Side-chain replacements in a minibinder against a putative polyketide synthesis protein

The target is a putative polyketide synthesis protein from Enterobacterales, or possibly one domain of it.

Target sequence: MIKSNETQHEYRFGDNGPKYLIRGPVCDMGVVMLQPGQSFPNHRHIEACEIFYTLAGEVTLYLNGEPHTLGLGDVLHCDPGEAHFLVNKGEVPWKGVFVKSPHLPGDSHPVEPSKY

Starting binder sequence: MTEAEELARIMVEFAKKDPEAARLLREFAEASGEKEIRRVLRRFAGLFKKRSPGDQEAIFAFMKYFDENDTLEGLLALADAVVEELAKQ

Predicted starting complex, target first:
Amino acid sequence: MIKSNETQHEYRFGDNGPKYLIRGPVCDMGVVMLQPGQSFPNHRHIEACEIFYTLAGEVTLYLNGEPHTLGLGDVLHCDPGEAHFLVNKGEVPWKGVFVKSPHLPGDSHPVEPSKY
Amino acid sequence: MTEAEELARIMVEFAKKDPEAARLLREFAEASGEKEIRRVLRRFAGLFKKRSPGDQEAIFAFMKYFDENDTLEGLLALADAVVEELAKQ
């Protein structure tokens, strides 16, 4: 059994980025934050899928360059191989849950940012 | 080149241009204990993204390294790579 609280962990970039709460053995799960105007680099997972669920605010997710707006309660499943670029175009923070399955460290690969 | 060496070069190049980054890099290279190493790295990565938000490849290099190497061994490998990169200056 693994139990914790997200306040015991920190976002990768201080006030933004991923905050992993569960890392394996089956999947990864955490919370993710983007302040207004912030983005995450375009990338894909070759074997894993990734799910985003919006807890607060709104994010624009470009899936293989196609925009999808994810507001409160929206969910999006990225299939293996689908490149995703996230940007908070709004004026309030975006917070979401992310899940990656299966747990595969090293399955994150950059995709050229200029391709959106 | 290893992922640690690649990220270390990015970190050292940034530290040449930003005095706060230079201080954090030195703290990182001299840090003892896993908790201190993690805290300094988070601060450095946050500063980098704040000051260079358009450098998507470098920001991804930070994300990828910690996705794959978020262990004491991975943190120490990065610290060693930073020390080696600084010695080349």

All structures and changes in binding described here are computational predictions, untested by experiment.

1. The binder replacement F62->Y gives higher predicted affinity than the starting design. Both rings rest against target F13, so that contact alone does not explain the gain. Nearby, binder F66 gains a backbone hydrogen bond to target R23, and binder D67 and D70 settle against target Y20 and R23, respectively, suggesting a better-seated helix 4. This variant becomes the incumbent, the design on which further replacements are made.

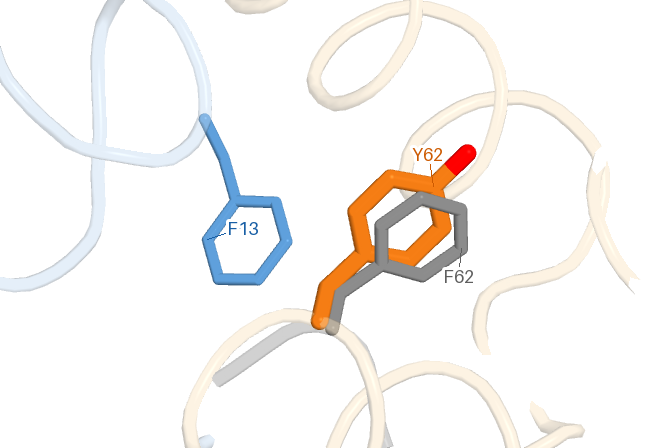
F62->Y beside target F13, with the old side chain in gray, the new one in orange and the target in blue. These views use one predicted model apiece and draw its polar contacts as dashes; the discussion ignores those that don't recur across predictions.

2. With P53->Q + D67->E, predicted affinity is higher, and both replacements pass into the incumbent. The loop proline has no lasting contact, whereas glutamine hydrogen-bonds to the backbone of target G37. On helix 4, the longer acid keeps the salt bridge to target K100 and the backbone hydrogen bond to R23, while trading contact with Y20 for a hydrogen bond to S108. Binder Y62 also reaches target R12, and binder I59 leaves target F13. Either replacement could account for the gain.

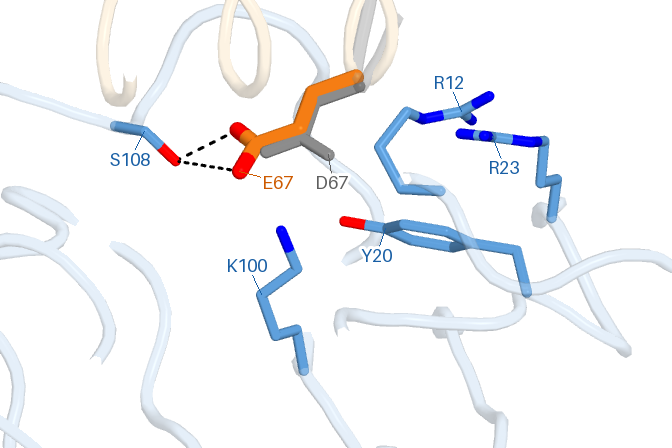
D67->E among target R12, Y20, R23, K100 and S108.

3. A45->F + D70->Q makes predicted affinity much lower, and the incumbent stays. The variant cannot be placed reliably on the target. In the incumbent, A45 on helix 3 lies against target F13, and loop residue D70 forms salt bridges with target R12 and R23. Crowding by the new ring, loss of the charge, or both may be responsible.

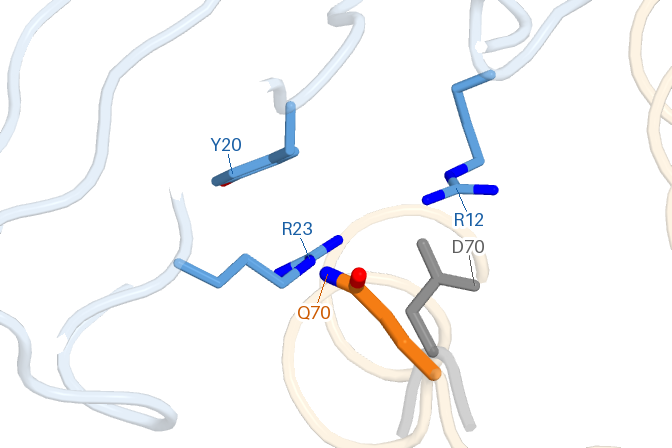
D70->Q overlaid on the incumbent's pose, with target R12, Y20 and R23.

4. Q56->E leaves predicted affinity essentially unchanged. At this helix 4 position, the amide and the similarly shaped acid both touch target P41. A like-charge approach between binder E57 and target E112 disappears without evident benefit. The incumbent keeps Q56.

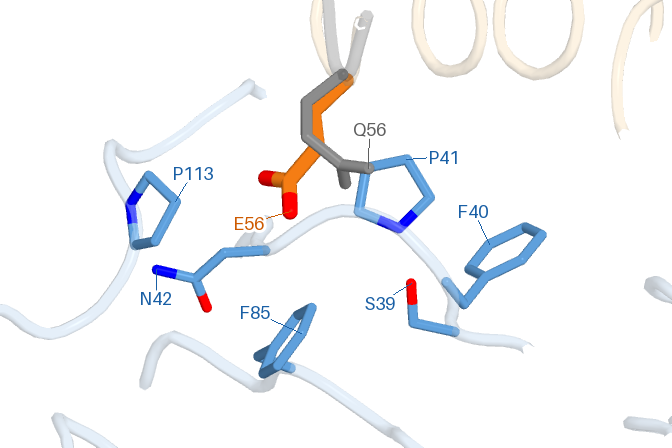
Q56->E with target P41 and surrounding residues, including S39, F40 and N42.

5. After K49->R, predicted affinity is about the same. Arginine reproduces the role of lysine on helix 3, lying against target F13 and hydrogen-bonding to N16 and the S39 backbone, so either long, basic side chain appears to fit. Added contacts from binder Q56 to target S39 and K115, and from binder I59 to target F13, bring no clear advantage. K49 is retained.

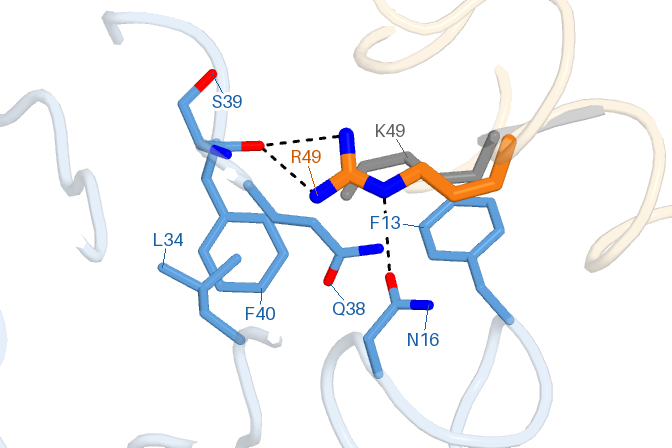
K49->R near target F13, N16 and S39.

6. Y62->M yields lower predicted affinity and is not kept. Methionine still meets target F13 but lacks the tyrosine's contact with R12, and binder D70 no longer rests against target R23. A flat ring may cover the target's arginine and phenylalanine better than a flexible chain can.

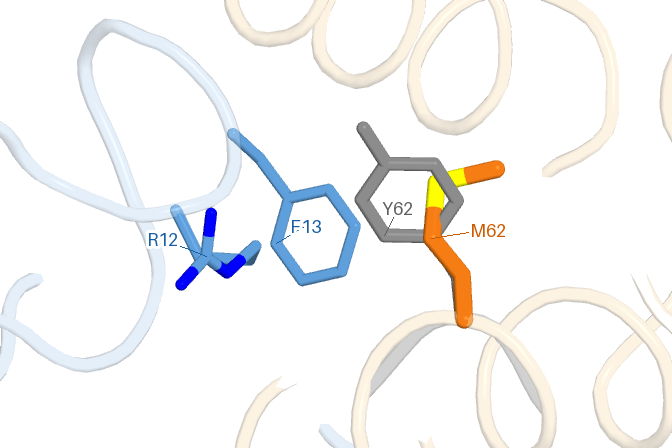
Y62->M beside target R12 and F13.

7. For Y62->R, predicted affinity is much lower, so tyrosine remains. No dependable model of the complex emerges. The replacement removes the ring that spans target R12 and F13 and would put a positive charge beside R12, making repulsion a plausible contributor.

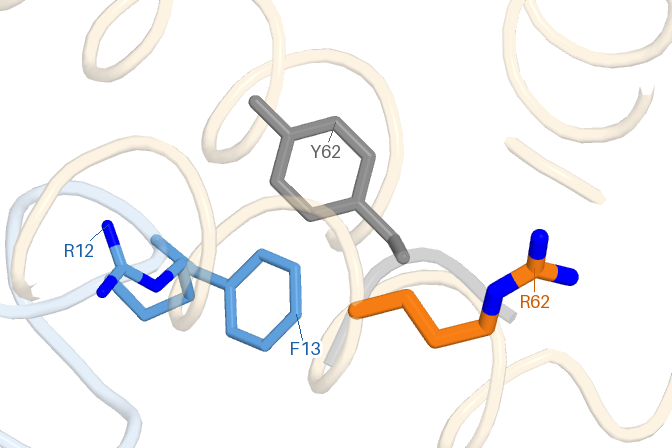
Y62->R superimposed on the incumbent's pose, with target R12 and F13.

8. Q53->E + Y62->L results in much lower predicted affinity, and neither is adopted. Glutamate, whose side chain cannot donate a hydrogen bond when charged, loses the link to the target G37 backbone. Leucine touches target F13 but not R12, like methionine in step 6. The cost cannot be divided between the two losses.

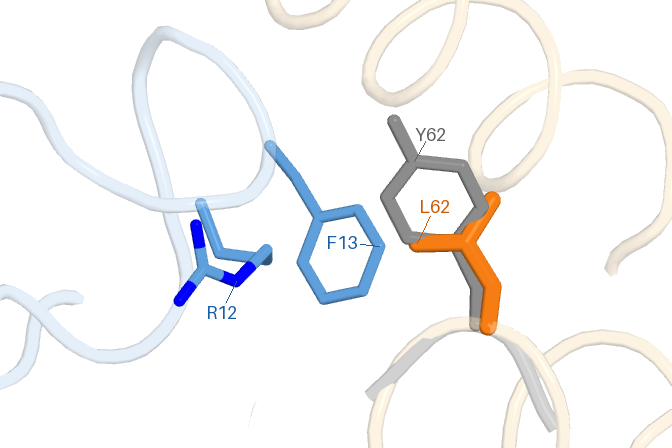
Y62->L next to target R12 and F13.

9. With Q53->S + E67->T, predicted affinity is far lower than the incumbent's, and the pair is dropped. The binding arrangement is too uncertain to assign contacts. Both side chains are shorter, so serine may fall short of target G37, while neutral threonine cannot replace the salt bridge to target K100.

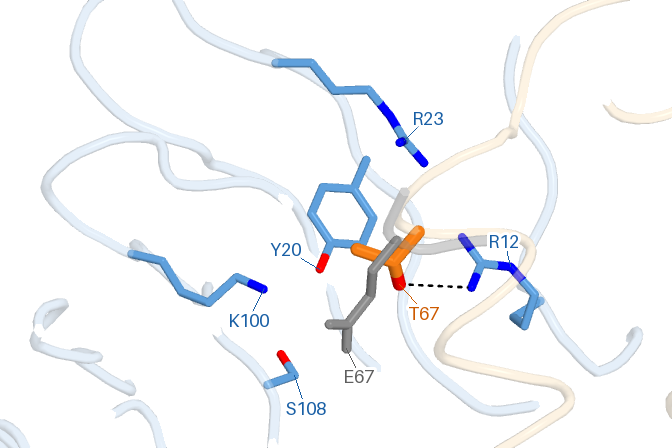
E67->T among target R12, Y20, R23, K100 and S108.

10. A45->Y + F66->W gives much lower predicted affinity and leaves the incumbent in place. Both replacements add bulk, position 45 against target F13 and position 66, on helix 4, against target R12. Crowding is plausible, but there is no trustworthy bound structure to show it. As in step 3, the ring at position 45 is not tested alone.

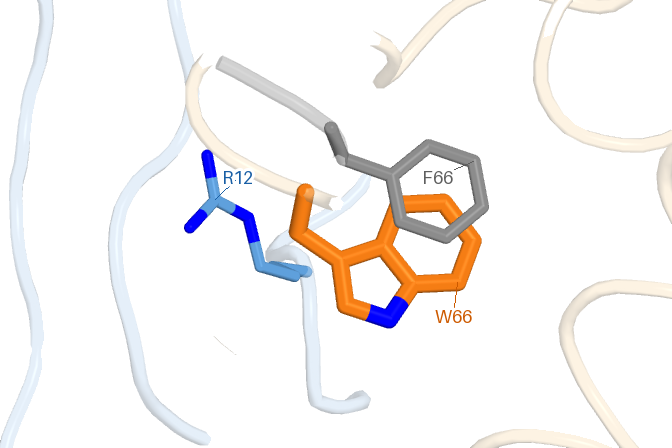
F66->W beside target R12.

11. For F66->Q + D70->W, predicted affinity is much lower, and the variant is set aside. Its position on the target is unresolved. The pair removes both the phenyl ring that lies against target R12 and the acid that pairs with R12 and R23, probably leaving these arginines without suitable partners.

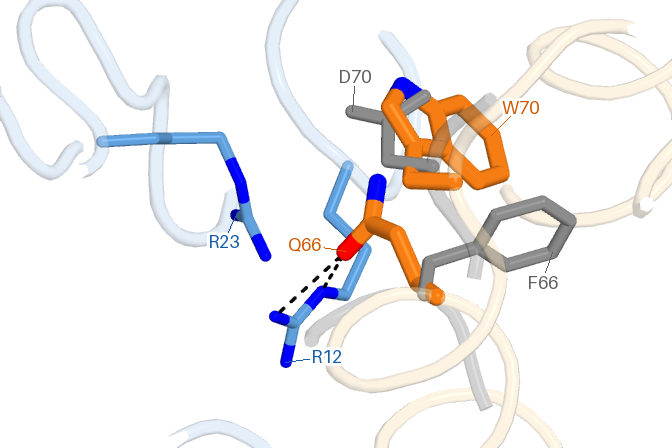
F66->Q + D70->W with target R12 and R23.

12. I59->S sends predicted affinity much lower. Serine, on helix 4, still touches target P41, but binder Q56 loses that proline and binder F60 loses target H43. New contacts from binder M63 to target P110 and from binder E67 to target S108 do not compensate. The nonpolar bulk of isoleucine probably supports the fit of this stretch, and I59 stays.

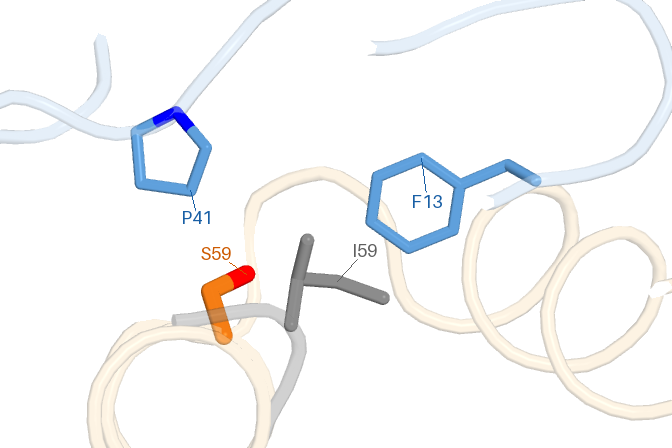
I59->S near target F13 and P41.

13. After F66->L, predicted affinity is much lower, and phenylalanine is retained. Leucine maintains contact with target R12, but the backbone hydrogen bond to target R23 disappears, as does the packing of binder D70 against that arginine. Hydrophobicity alone seems insufficient, perhaps because the ring also positions the end of helix 4.

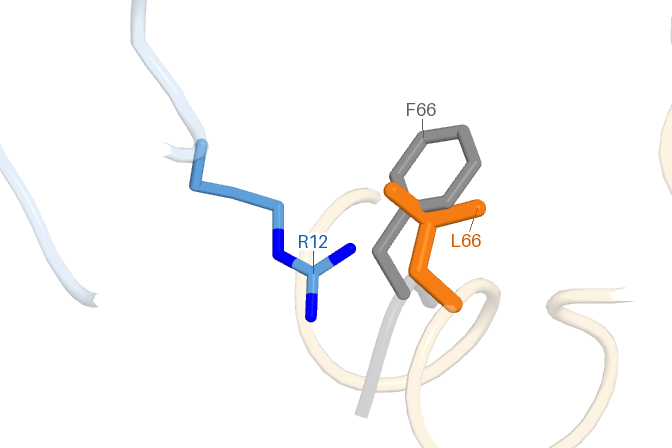
F66->L next to target R12.

14. F66->A likewise gives much lower predicted affinity and is discarded. Alanine still touches target R12, but binder D70 loses its salt bridge to that residue and binder E68 parts from target P105. Together with step 13, this suggests that the broad phenyl face provides support that smaller aliphatic groups cannot.

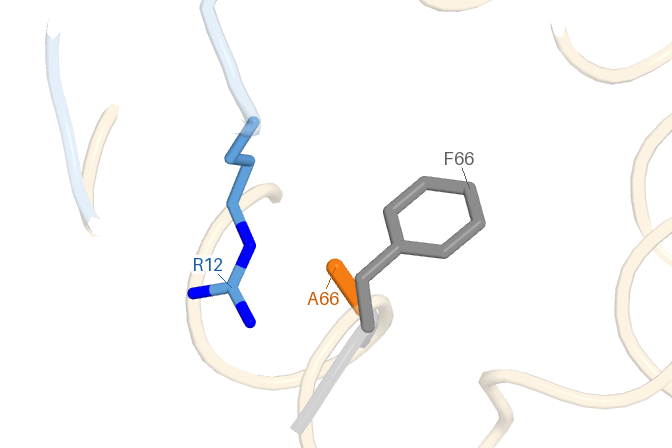
F66->A with target R12.

15. With K64->L + E67->K, predicted affinity is far lower, and the incumbent stands. The complex cannot be modelled with confidence. Leucine lacks the amine with which K64, on helix 4, can hydrogen-bond to the backbone of target G106 and S108. Lysine at position 67 would face target K100 with a like charge. Either could be damaging.

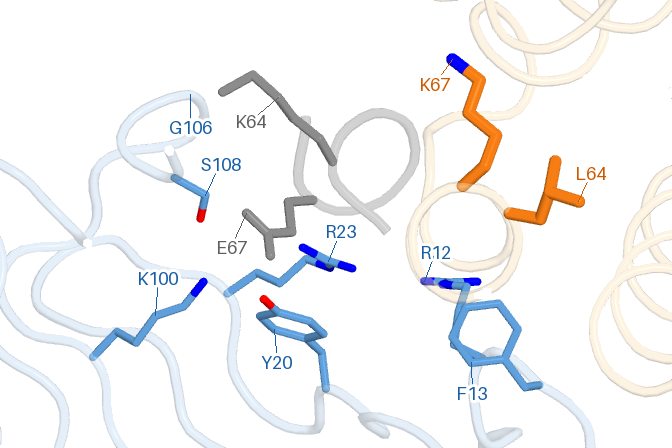
K64->L + E67->K laid onto the incumbent's pose, with target residues including R23, K100, G106 and S108.

16. R42->K + I59->M leads to lower predicted affinity and is not carried forward. Lysine on helix 3 preserves the arginine's contacts with target E10 and G14, including the E10 salt bridge. Methionine keeps target P41 and adds F13, and binder Q53 gains a hydrogen bond to the target S39 backbone. These contacts do not explain the decline.

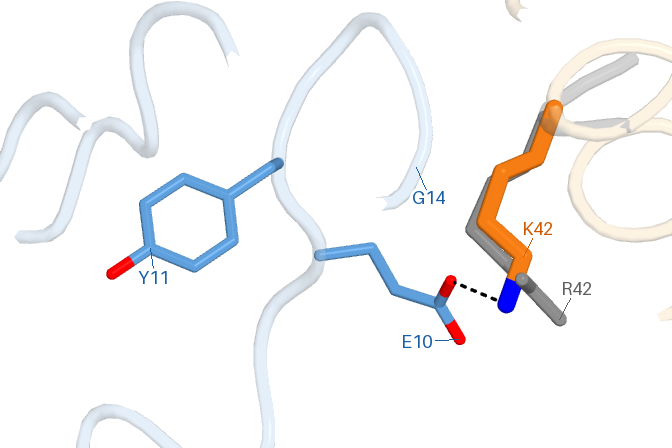
R42->K near target E10, Y11 and G14.

17. For M63->L + F66->E, predicted affinity is much lower, and neither is kept. On helix 4, leucine retains the methionine's contacts with target F13, F40 and P41 and adds R12. Glutamate forms a salt bridge with target R12 but loses the backbone hydrogen bond to R23. Meanwhile, binder R42 gives up its salt bridge to target E10 and approaches the like-charged target R12. The new ion pair may not offset this rearrangement and the missing ring, although leucine could also contribute.

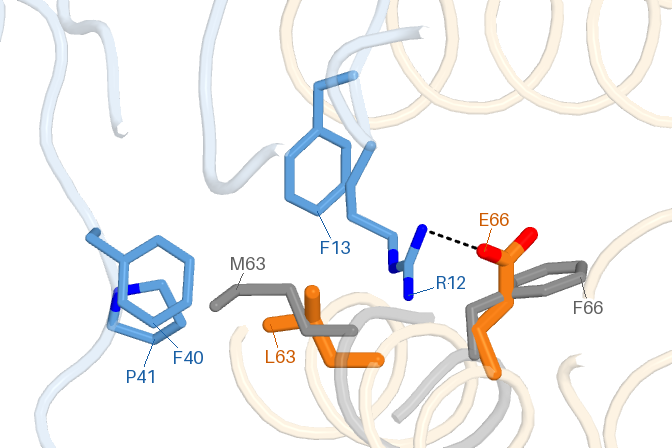
M63->L + F66->E among target R12, F13, F40 and P41.

The best design is the incumbent from step 2, carrying P53->Q + F62->Y + D67->E. Its predicted affinity is much higher than that of the starting binder, and its interface is modelled with confidence.

Final binder sequence: MTEAEELARIMVEFAKKDPEAARLLREFAEASGEKEIRRVLRRFAGLFKKRSQGDQEAIFAYMKYFEENDTLEGLLALADAVVEELAKQ

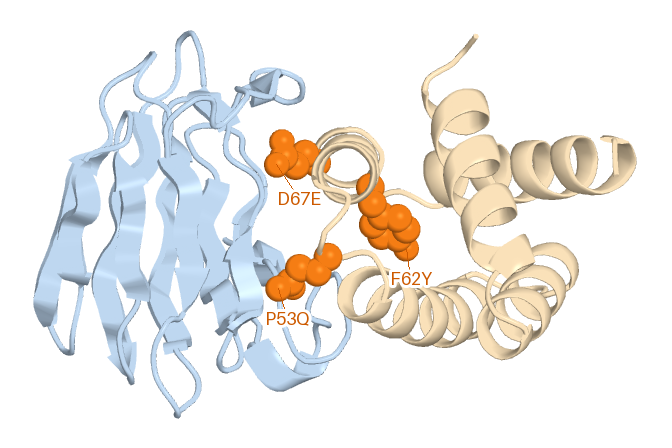
The final complex, with the target in pale blue, the binder in pale orange and the side chains changed by P53->Q + F62->Y + D67->E as orange spheres.

The predictions favor a binder whose helix 4 covers target F13, F40 and P41 with nonpolar side chains and presents aromatic rings to target R12. Single replacements give the firmest evidence, supporting isoleucine over serine at binder position 59, tyrosine over phenylalanine, methionine or arginine at 62, and phenylalanine over leucine or alanine at 66. Binder F60 and M63 complete this surface, though neither is varied alone.

Around this core, the favored design matches charges, with binder E67 facing target K100, binder D70 facing target R12 and R23, and binder R42 facing target E10. Binder K49, Q53 and K64 offer hydrogen bonds to the target backbone. Arginine at 49 and glutamate at 56 are tolerated without predicted gain. On the weaker evidence of paired replacements, the predictions disfavor a large ring at 45, loss of the acids at 67 and 70, and loss of the long hydrogen-bond donors at 53 and 64.